# An antibody interface with a Sphingomonas DUF6438 protein

Our target is a DUF6438 domain-containing protein from Sphingomonas, or possibly one domain of it. The site spans a set of strands and their neighbouring loops, and the binder is an antibody Fv. Every structure and binding outcome here comes from computational prediction, not measurement.

The target sequence: MTKTLSLIALTAVLAGCTTMTDSAADGAAAATGETIRYSVSPCYGTCPVYAVTVLPNGQVTFDGQEHVAARGQQERQAGVAAYRRLAAALAPYRPMTGATAQTRCEQQVSDQQGYRIAWVGDDGRETVLTHDRGCISPTNRALNKVMDGVPAMLGLGGWIGR

The starting antibody: VH: QVQLVQSGAEVKKPGASVKVSCKGSGYTFTNYRIHWVRQAPGQRLEWIGEISPKSGTTRYNQKFKGRVTLTVDISASTAYMELSSLRSEDTAVYYCARFVSFASILDIWGQGTLVTVSS VL: DVVMTQSPLSLPVTPGEPASISCRSSQSFSKVWSWWGINWYLQKPGQSPQLLIYGVSLRASGVPDRFSGSGSGTDFTLKISRVEAEDVGVYYCMQMVETPPTFGQGTKVEIK

Predicted structure:
């Protein structure tokens, strides 16, 4: 059988494990993790204002507030792999569990948007990072690049509209 | 180390004007807007307006329209609030505060300037 | 203008006991806008206001974890789990969502 025919079957077979971990009761444990939530601040202008919630099972909720193509709540399933990519991309910036922190900034430009990023555990404990997109230090540029990529990762572009 | 230092107390007669200064230090002055807030004796805090030191752009509480002017001197890292046609009800402590846009907060406040308007 | 209404206006508290301060807005705010415009300030006797809570529930730098904030829509709450002598002063809720930004009347917390 050619690998092309097996590619669809392999993904379907692995769907039972919805996880690629060796030890997790495979598919049953694949959707564990913290809920990731973020919101984007208003700016002094026409910046999109919205919030996003991503469950470990890949369910995405978008809440469009202003300067977005889709106002109000929207939902889609982005898949567990999208959740895991998001969680991994944000992991270097996650504060100690239960803490609130702000990214450090060496150089700043004014009137940029900010992010409020939260990791919410099963017990409801929040771990929160606030981040000024106007910070131009190397570390904060890396986080800006991650955040700039999240809409495409989660399929939000049609709702944001910009 | 980050601080806002305001000019000293003022006593004025009705109909006069007052100009309060607010000098920022320990940070890049042009990176943060300056807001002005007052507190009359025994009253709640009341927002007057804001100014961007970078662009000079202002926004005013309509209650003060035509009587308040906000300005900055970037070279001195100083913001100014001028209130004209003073009335006795303008007796208050006037505060400047630094605005952090990404969180919509006033994170650093000046010590306050008492302006007393009496005949 | 959006009116912010605090309750109670005066709150005498025994040291070590909890305190709760309510703030209601005349206008409902979405959760997102609350996170970017609903804040609490403390004005200690003889001092300038200082930021206490921002984004409904986030403590400012240096604020002890006995302080917590919550709420949504029109109803917001500040709680102090165990009041200490240094907590005396006037607490203000503030909205910066709509122009003009507006403050509540203030809640005076005193040790009895």
């Amino acid at each position: 059988m050619t690998k092309t025919l097996s590619l669809i079957a392999l993904t379907a077979v692995l769907a039972g494990c919805t996880t690629m971990t060796d030890s997790a009761a495979d598919g049953a444990a694949a959707a564990t993790g913290e809920t990731i939530r973020y919101s984007v601040s208003p700016c002094y202008g026409t910046c999109p204002v919205y919030a996003v919630t991503v469950l470990p099972n890949g369910q995405v909720t978008f809440d469009g507030q202003e300067h977005v193509a889709a106002r109000g709540q929207q939902e889609r399933q982005a898949g567990v792999a999208a959740y895991r990519r998001l969680a991994a991309a944000l992991a270097p910036y996650r504060p100690m569990t239960g803490a609130t922190a702000q990214t450090r900034c060496e150089q700043q430009v004014s009137d940029q948007q900010g992010y409020r990023i939260a990791w919410v555990g099963d017990d409801g404990r929040e771990t929160v990072l606030t981040h000024d997109r106007g910070c131009i230090s190397p570390t904060n540029r890396a986080l800006n690049k991650v955040m700039d990529g999240v809409p495409a990762m989660l399929g939000l572009g049609g709702w944001i509209g910009r | 180390q980050v601080q806002l230092v305001q000019s000293g107390a003022e006593v004025k007669k009705p109909g006069a004007s007052v100009k309060v200064s607010c000098k920022g230090s320990g940070y890049t002055f042009t990176n943060y807007r300056i807001h002005w807030v007052r507190q009359a004796p025994g009253q709640r805090l009341e927002w007057i307006g804001e100014i961007s030191p970078k662009s000079g752009t202002t926004r005013y509480n309509q209650k003060f329209k035509g009587r308040v002017t906000l300005t900055v001197d970037i070279s001195a890292s100083t913001a100014y609030m001028e209130l004209s046609s003073l009335r006795s009800e303008d007796t208050a402590v006037y505060y400047c505060a630094r605005f952090v846009s990404f969180a919509s907060i006033l994170d650093i406040w000046g010590q306050g300037t008492l302006v007393t308007v009496s005949s | 203008d959006v009116v912010m209404t605090q309750s109670p206006l005066s709150l005498p508290v025994t040291p070590g006991e909890p305190a709760s301060i309510s703030c209601r807005s005349s206008q409902s705010f979405s959760k997102v806008w609350s996170w970017w415009g609903i804040n609490w300030y403390l004005q200690k006797p003889g001092q300038s206001p200082q930021l206490l809570i921002y984004g409904v529930s986030l403590r400012a730098s240096g604020v002890p974890d006995r302080f917590s904030g919550s709420g949504s829509g029109t109803d917001f709450t500040l709680k102090i789990s165990r009041v200490e002598a240094e907590d005396v002063g006037v607490y203000y809720c503030m909205q910066m969502v709509e122009t003009p930004p507006t403050f509540g009347q203030g809640t005076k917390v005193e040790i009895k």

Numbering runs sequentially along each chain. At the outset, the heavy chain meets target loop residues Y44, Q108 and D111, while light-chain CDR-L1 lies across the strands.

## CDR-H3 and CDR-L2

We begin with S to R at heavy-chain position 104, and the mutant is predicted to bind far more tightly. This CDR-H3 serine has no steady target contact, whereas arginine reaches target P42. Target Y44 also trades heavy-chain T57 for heavy-chain E50 and F99, so the benefit may extend beyond one side chain. We carry R104 forward in the running best.

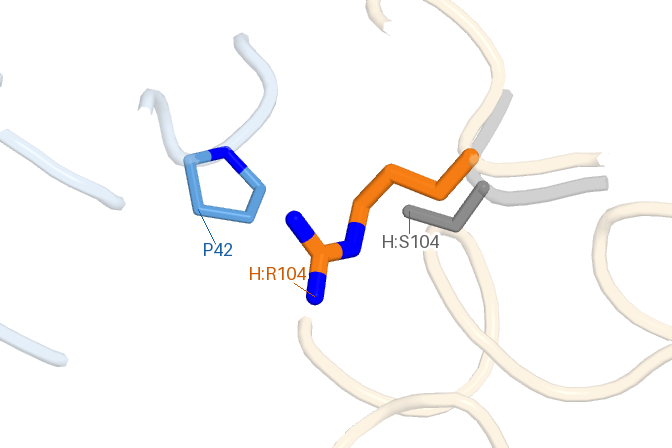
Heavy-chain S to R at position 104 beside target P42, with the old side chain gray, the new one orange and the target blue. Dashes in these pictures mark polar contacts in a single prediction; the text counts only contacts that most of the models share.

Next comes L to Y at light-chain position 58, in CDR-L2. The modelled interface deteriorates sharply. Leucine rests against target T100, R116 and V128. A bulky ring may fit less easily there, but the mutant yields no reliable bound structure to inspect.

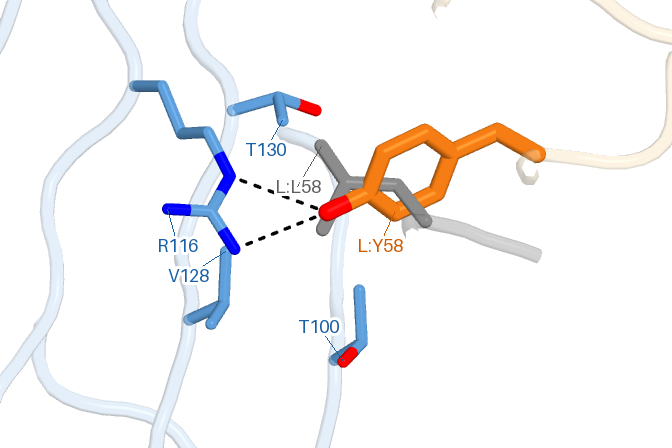
Light-chain L to Y at position 58, with target T100, R116, V128 and T130.

Pairing S to K at heavy-chain position 101 with W to M at light-chain position 35 is predicted to impair binding severely. In the running best, the serine hydrogen-bonds to the backbone of target D111, and the tryptophan covers target S39 and R116. The mutant cannot be placed with confidence, and we cannot divide the blame.

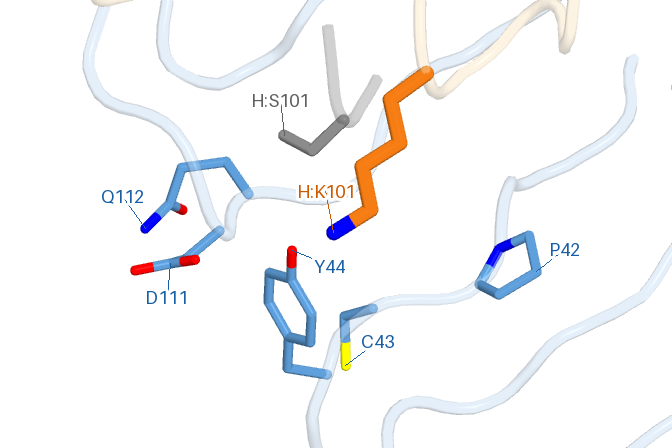
Heavy-chain S to K at position 101, with target Y44, D111 and Q112.

With L to N at light-chain position 58, the antibody is predicted to bind much more weakly. Asparagine keeps target T100 but loses R116 and V128. Despite new CDR-L1 hydrogen bonds to target Q65, several heavy-chain contacts also go. A small polar amide seems a poor substitute for leucine's hydrophobic surface.

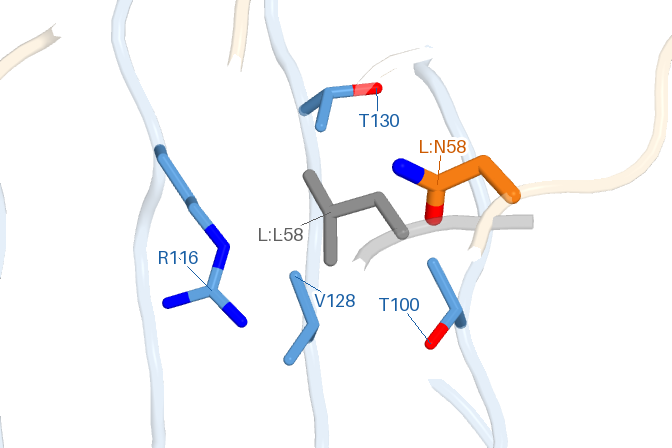
Light-chain L to N at position 58, with target T100, R116 and V128.

Now take two heavy-chain mutations, N to H at position 31 and F to Y at position 102. Predicted binding is far weaker. Histidine keeps the backbone hydrogen bond to target Q108 and adds packing there and on Q107. Tyrosine hydrogen-bonds to target Q102 and exchanges G114 for T130. These contacts do not readily explain the decline.

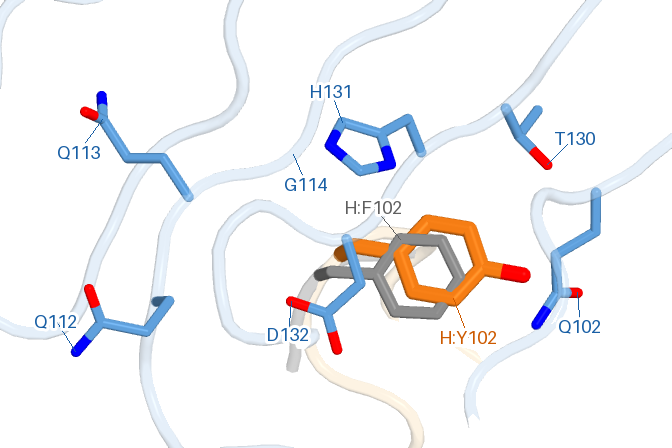
Heavy-chain F to Y at position 102, with target Q102, G114, T130, H131 and D132.

## CDR-L1 and the neighbouring loops

Changing W to L at light-chain position 33 improves the modelled interface. Tryptophan touches target P42, V49, Q65 and E66, while leucine touches only Q65. Perhaps the smaller side chain lets CDR-L1 settle more comfortably, though the contacts alone give no reason. L33 joins the running best.

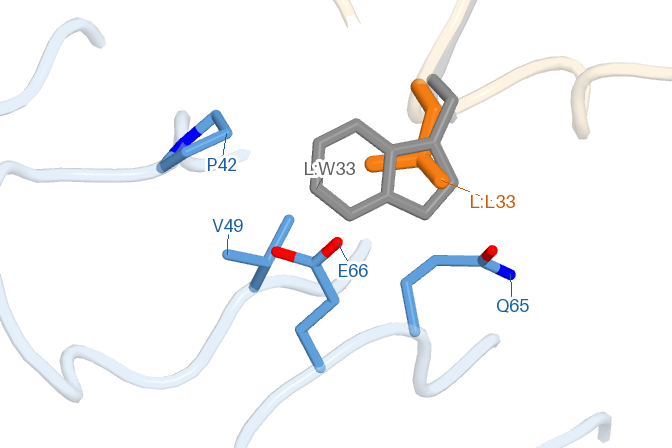
Light-chain W to L at position 33, with target P42, V49, Q65 and E66.

Further along the light chain, W to Q at position 35 and W to T at position 36 are together predicted to impair binding greatly. Both tryptophans lie against target S39 and R116. Light-chain W36 also spans target V40 to P42, G114 and Y115, hydrogen-bonding to S39 and the V40 backbone. Smaller polar residues probably cannot replace those broad rings, although no dependable complex emerges to show it.

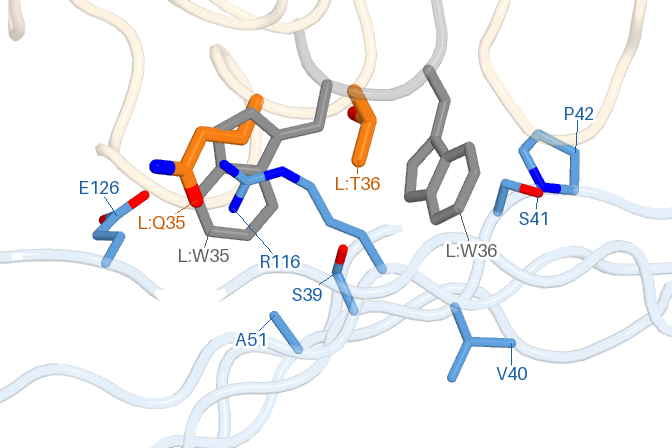
Light-chain W to Q at position 35 and W to T at position 36, with target S39 to P42 and R116.

In the heavy chain, we combine F to Y at position 99 with S to R at position 101, and the modelled interface deteriorates markedly. Position 99 lets go of target Y44. Arginine replaces serine's hydrogen bonds to the target D111 and Q112 backbone with a salt bridge to D111, but heavy-chain R33 loses its own bridge to that aspartate. A new charge pair, then, need not be a net gain.

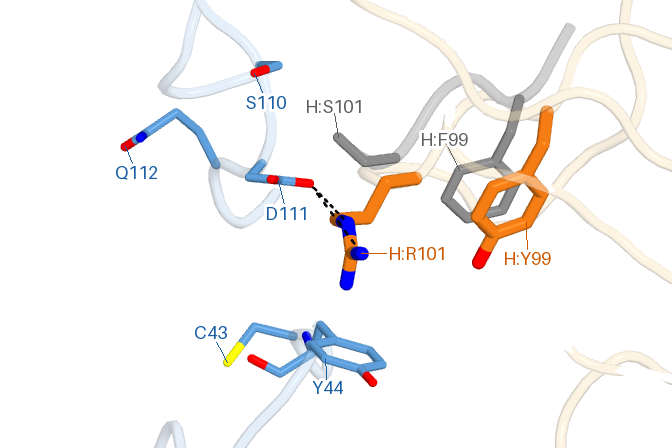
Heavy-chain F to Y at position 99 and S to R at position 101, with target Y44, D111 and Q112.

A mutant with V to I at heavy-chain position 100 and V to L at light-chain position 32 is predicted to bind far more weakly. Neither residue at 100 holds a steady target contact. At 32, leucine keeps target A51 and Q65, drops D63 and adds S39, V49 and Y50. Meanwhile, light-chain W36 loses its hydrogen bond to target V40, which may reflect crowding.

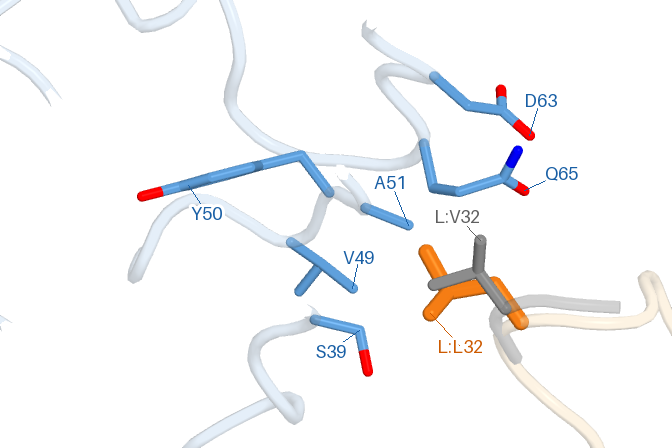
Light-chain V to L at position 32, with target S39, V49, Y50, A51, D63 and Q65.

What about R to L at heavy-chain position 104 together with L to Y at light-chain position 58? The pair is predicted to impair binding. Leucine still meets target P42. Tyrosine keeps target V128, swaps T100 for R116 and hydrogen-bonds to E126, while light-chain Y54 loses its hydrogen bond to target T130. Either mutation could contribute.

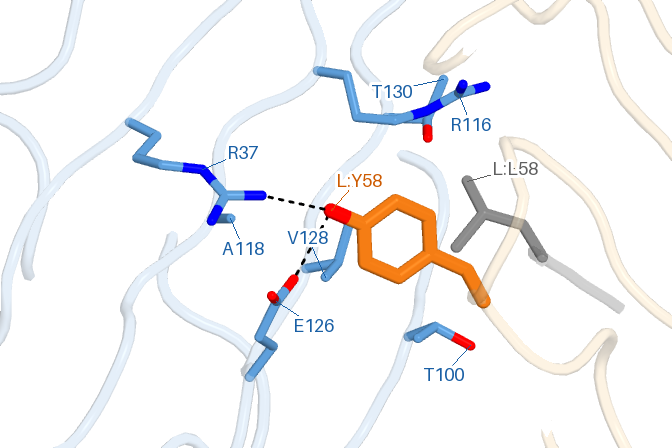
Light-chain L to Y at position 58, with target T100, R116, E126 and V128.

When the heavy chain takes S to Y at position 101 and F to L at position 102, predicted binding falls steeply. The mutations remove the serine that bonds to the target backbone and the ring that sits against target Q102, G114, H131 and D132. Both losses may matter, but the mutant's placement is too uncertain to say.

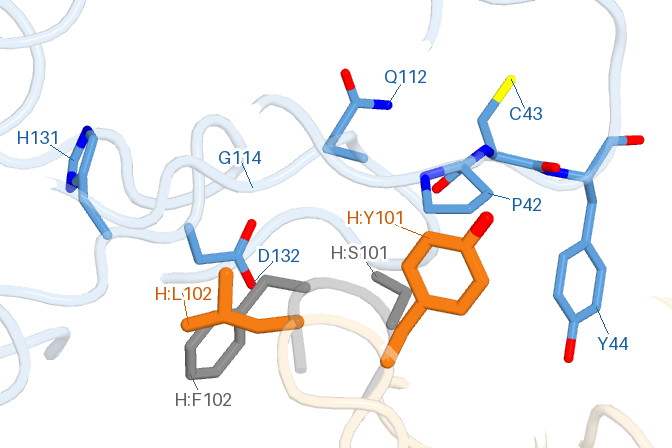
Heavy-chain S to Y at position 101 and F to L at position 102, with target Y44, Q112, G114, H131 and D132.

On its own, V to I at heavy-chain position 100 leaves predicted binding about the same. Neither side chain steadily engages the target, and the running best keeps valine. This points to light-chain L32 as the likelier cause of the earlier pair's decline.

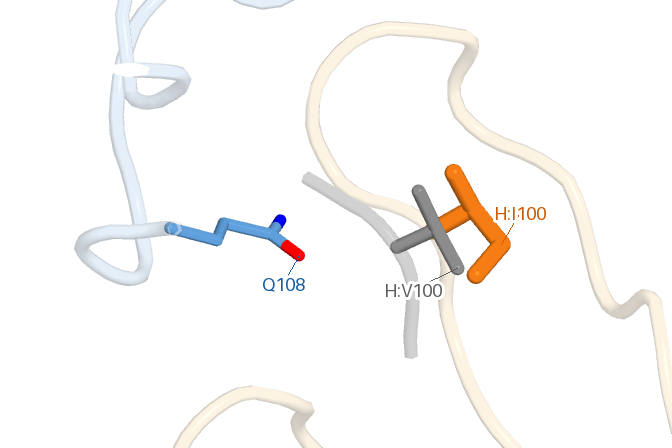
Heavy-chain V to I at position 100, with target Q108.

Back in CDR-L1, S to Y at light-chain position 30 makes the modelled interface much worse. Serine's hydrogen bond to target Q65 gives way to packing alone, and light-chain W36 again loses its bond to target V40. A compact hydroxyl appears to suit this spot better than one carried on a ring.

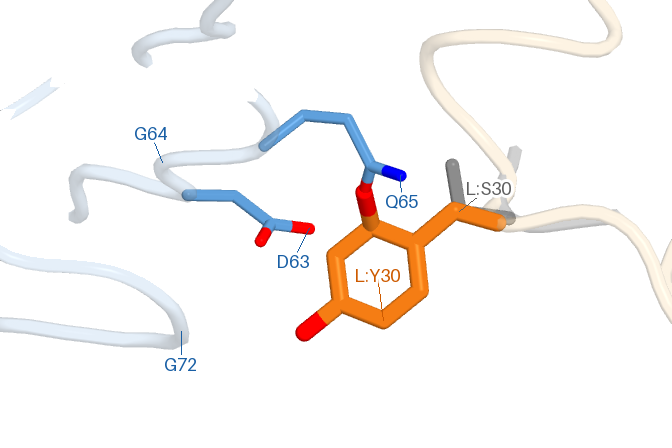
Light-chain S to Y at position 30, with target D63, G64 and Q65.

## The heavy chain around target P42 and Y44

Here we pair H to W at heavy-chain position 35 with S to H at heavy-chain position 101. The mutant is predicted to bind more tightly. Position 35 goes from grazing target Y44 to having no steady contact. Histidine 101 keeps the hydrogen bond to the target Q112 backbone, gives up the one to D111, and packs against C43, Y44 and D111. Target Y44 also gains a hydrogen bond from heavy-chain R33, though it loses heavy-chain F99. The histidine is a tempting explanation, but neither mutation is tested alone. Both enter the running best.

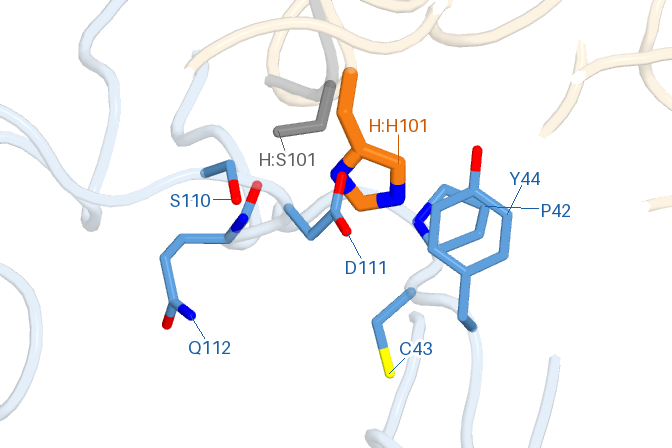
Heavy-chain S to H at position 101, with target C43, Y44, D111 and Q112.

With R to E at heavy-chain position 104, the modelled interface deteriorates. Glutamate only brushes target P42, where arginine packs against it, and heavy-chain R33 and R59 lose packing on target D111 and Y44, respectively. Shorter reach, reversed charge or both may be responsible, and arginine stays.

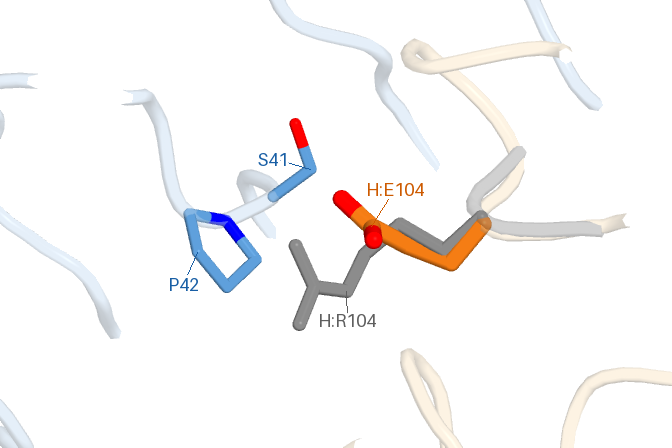
Heavy-chain R to E at position 104, with target S41 and P42.

## The whole interface

The best design overall carries heavy-chain W35, H101 and R104 with light-chain L33. Its complex is confidently modelled, and it is predicted to bind far more tightly than the start.

Its sequence: VH: QVQLVQSGAEVKKPGASVKVSCKGSGYTFTNYRIWWVRQAPGQRLEWIGEISPKSGTTRYNQKFKGRVTLTVDISASTAYMELSSLRSEDTAVYYCARFVHFARILDIWGQGTLVTVSS VL: DVVMTQSPLSLPVTPGEPASISCRSSQSFSKVLSWWGINWYLQKPGQSPQLLIYGVSLRASGVPDRFSGSGSGTDFTLKISRVEAEDVGVYYCMQMVETPPTFGQGTKVEIK

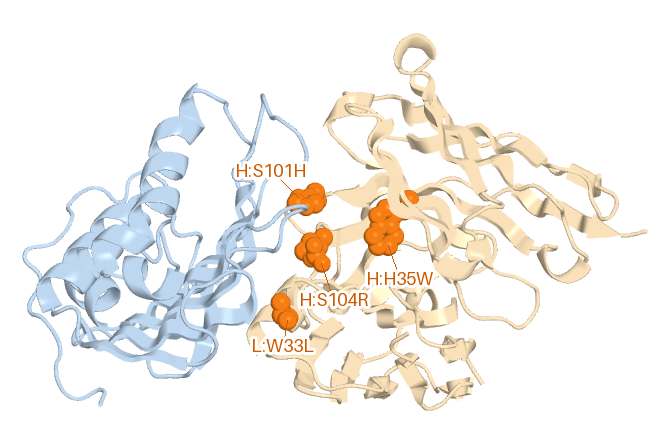
The whole final complex, with the target pale blue, the binder pale orange and side chains that differ from the start as orange spheres.

So what does this target want? On the light chain, the predictions favor tryptophans at 35 and 36 over target R116 and its neighbours, a small hydrogen-bonding serine at 30, valine at 32, and leucines at 33 and 58. On the heavy chain, they favor arginine at 104 against target P42, phenylalanine at 102, and histidine at 101 paired with tryptophan at 35, while R33 and E50 hold the target's loops.

They argue against tyrosine or asparagine at light-chain 58, extra bulk at light-chain 30 and probably 32, and glutamate at heavy-chain 104. Lysine, arginine and tyrosine at heavy-chain 101 also fare poorly, though we see them only in pairs. Finally, they favor preserving the hydrogen bond from light-chain W36 to target V40 over simply adding contacts.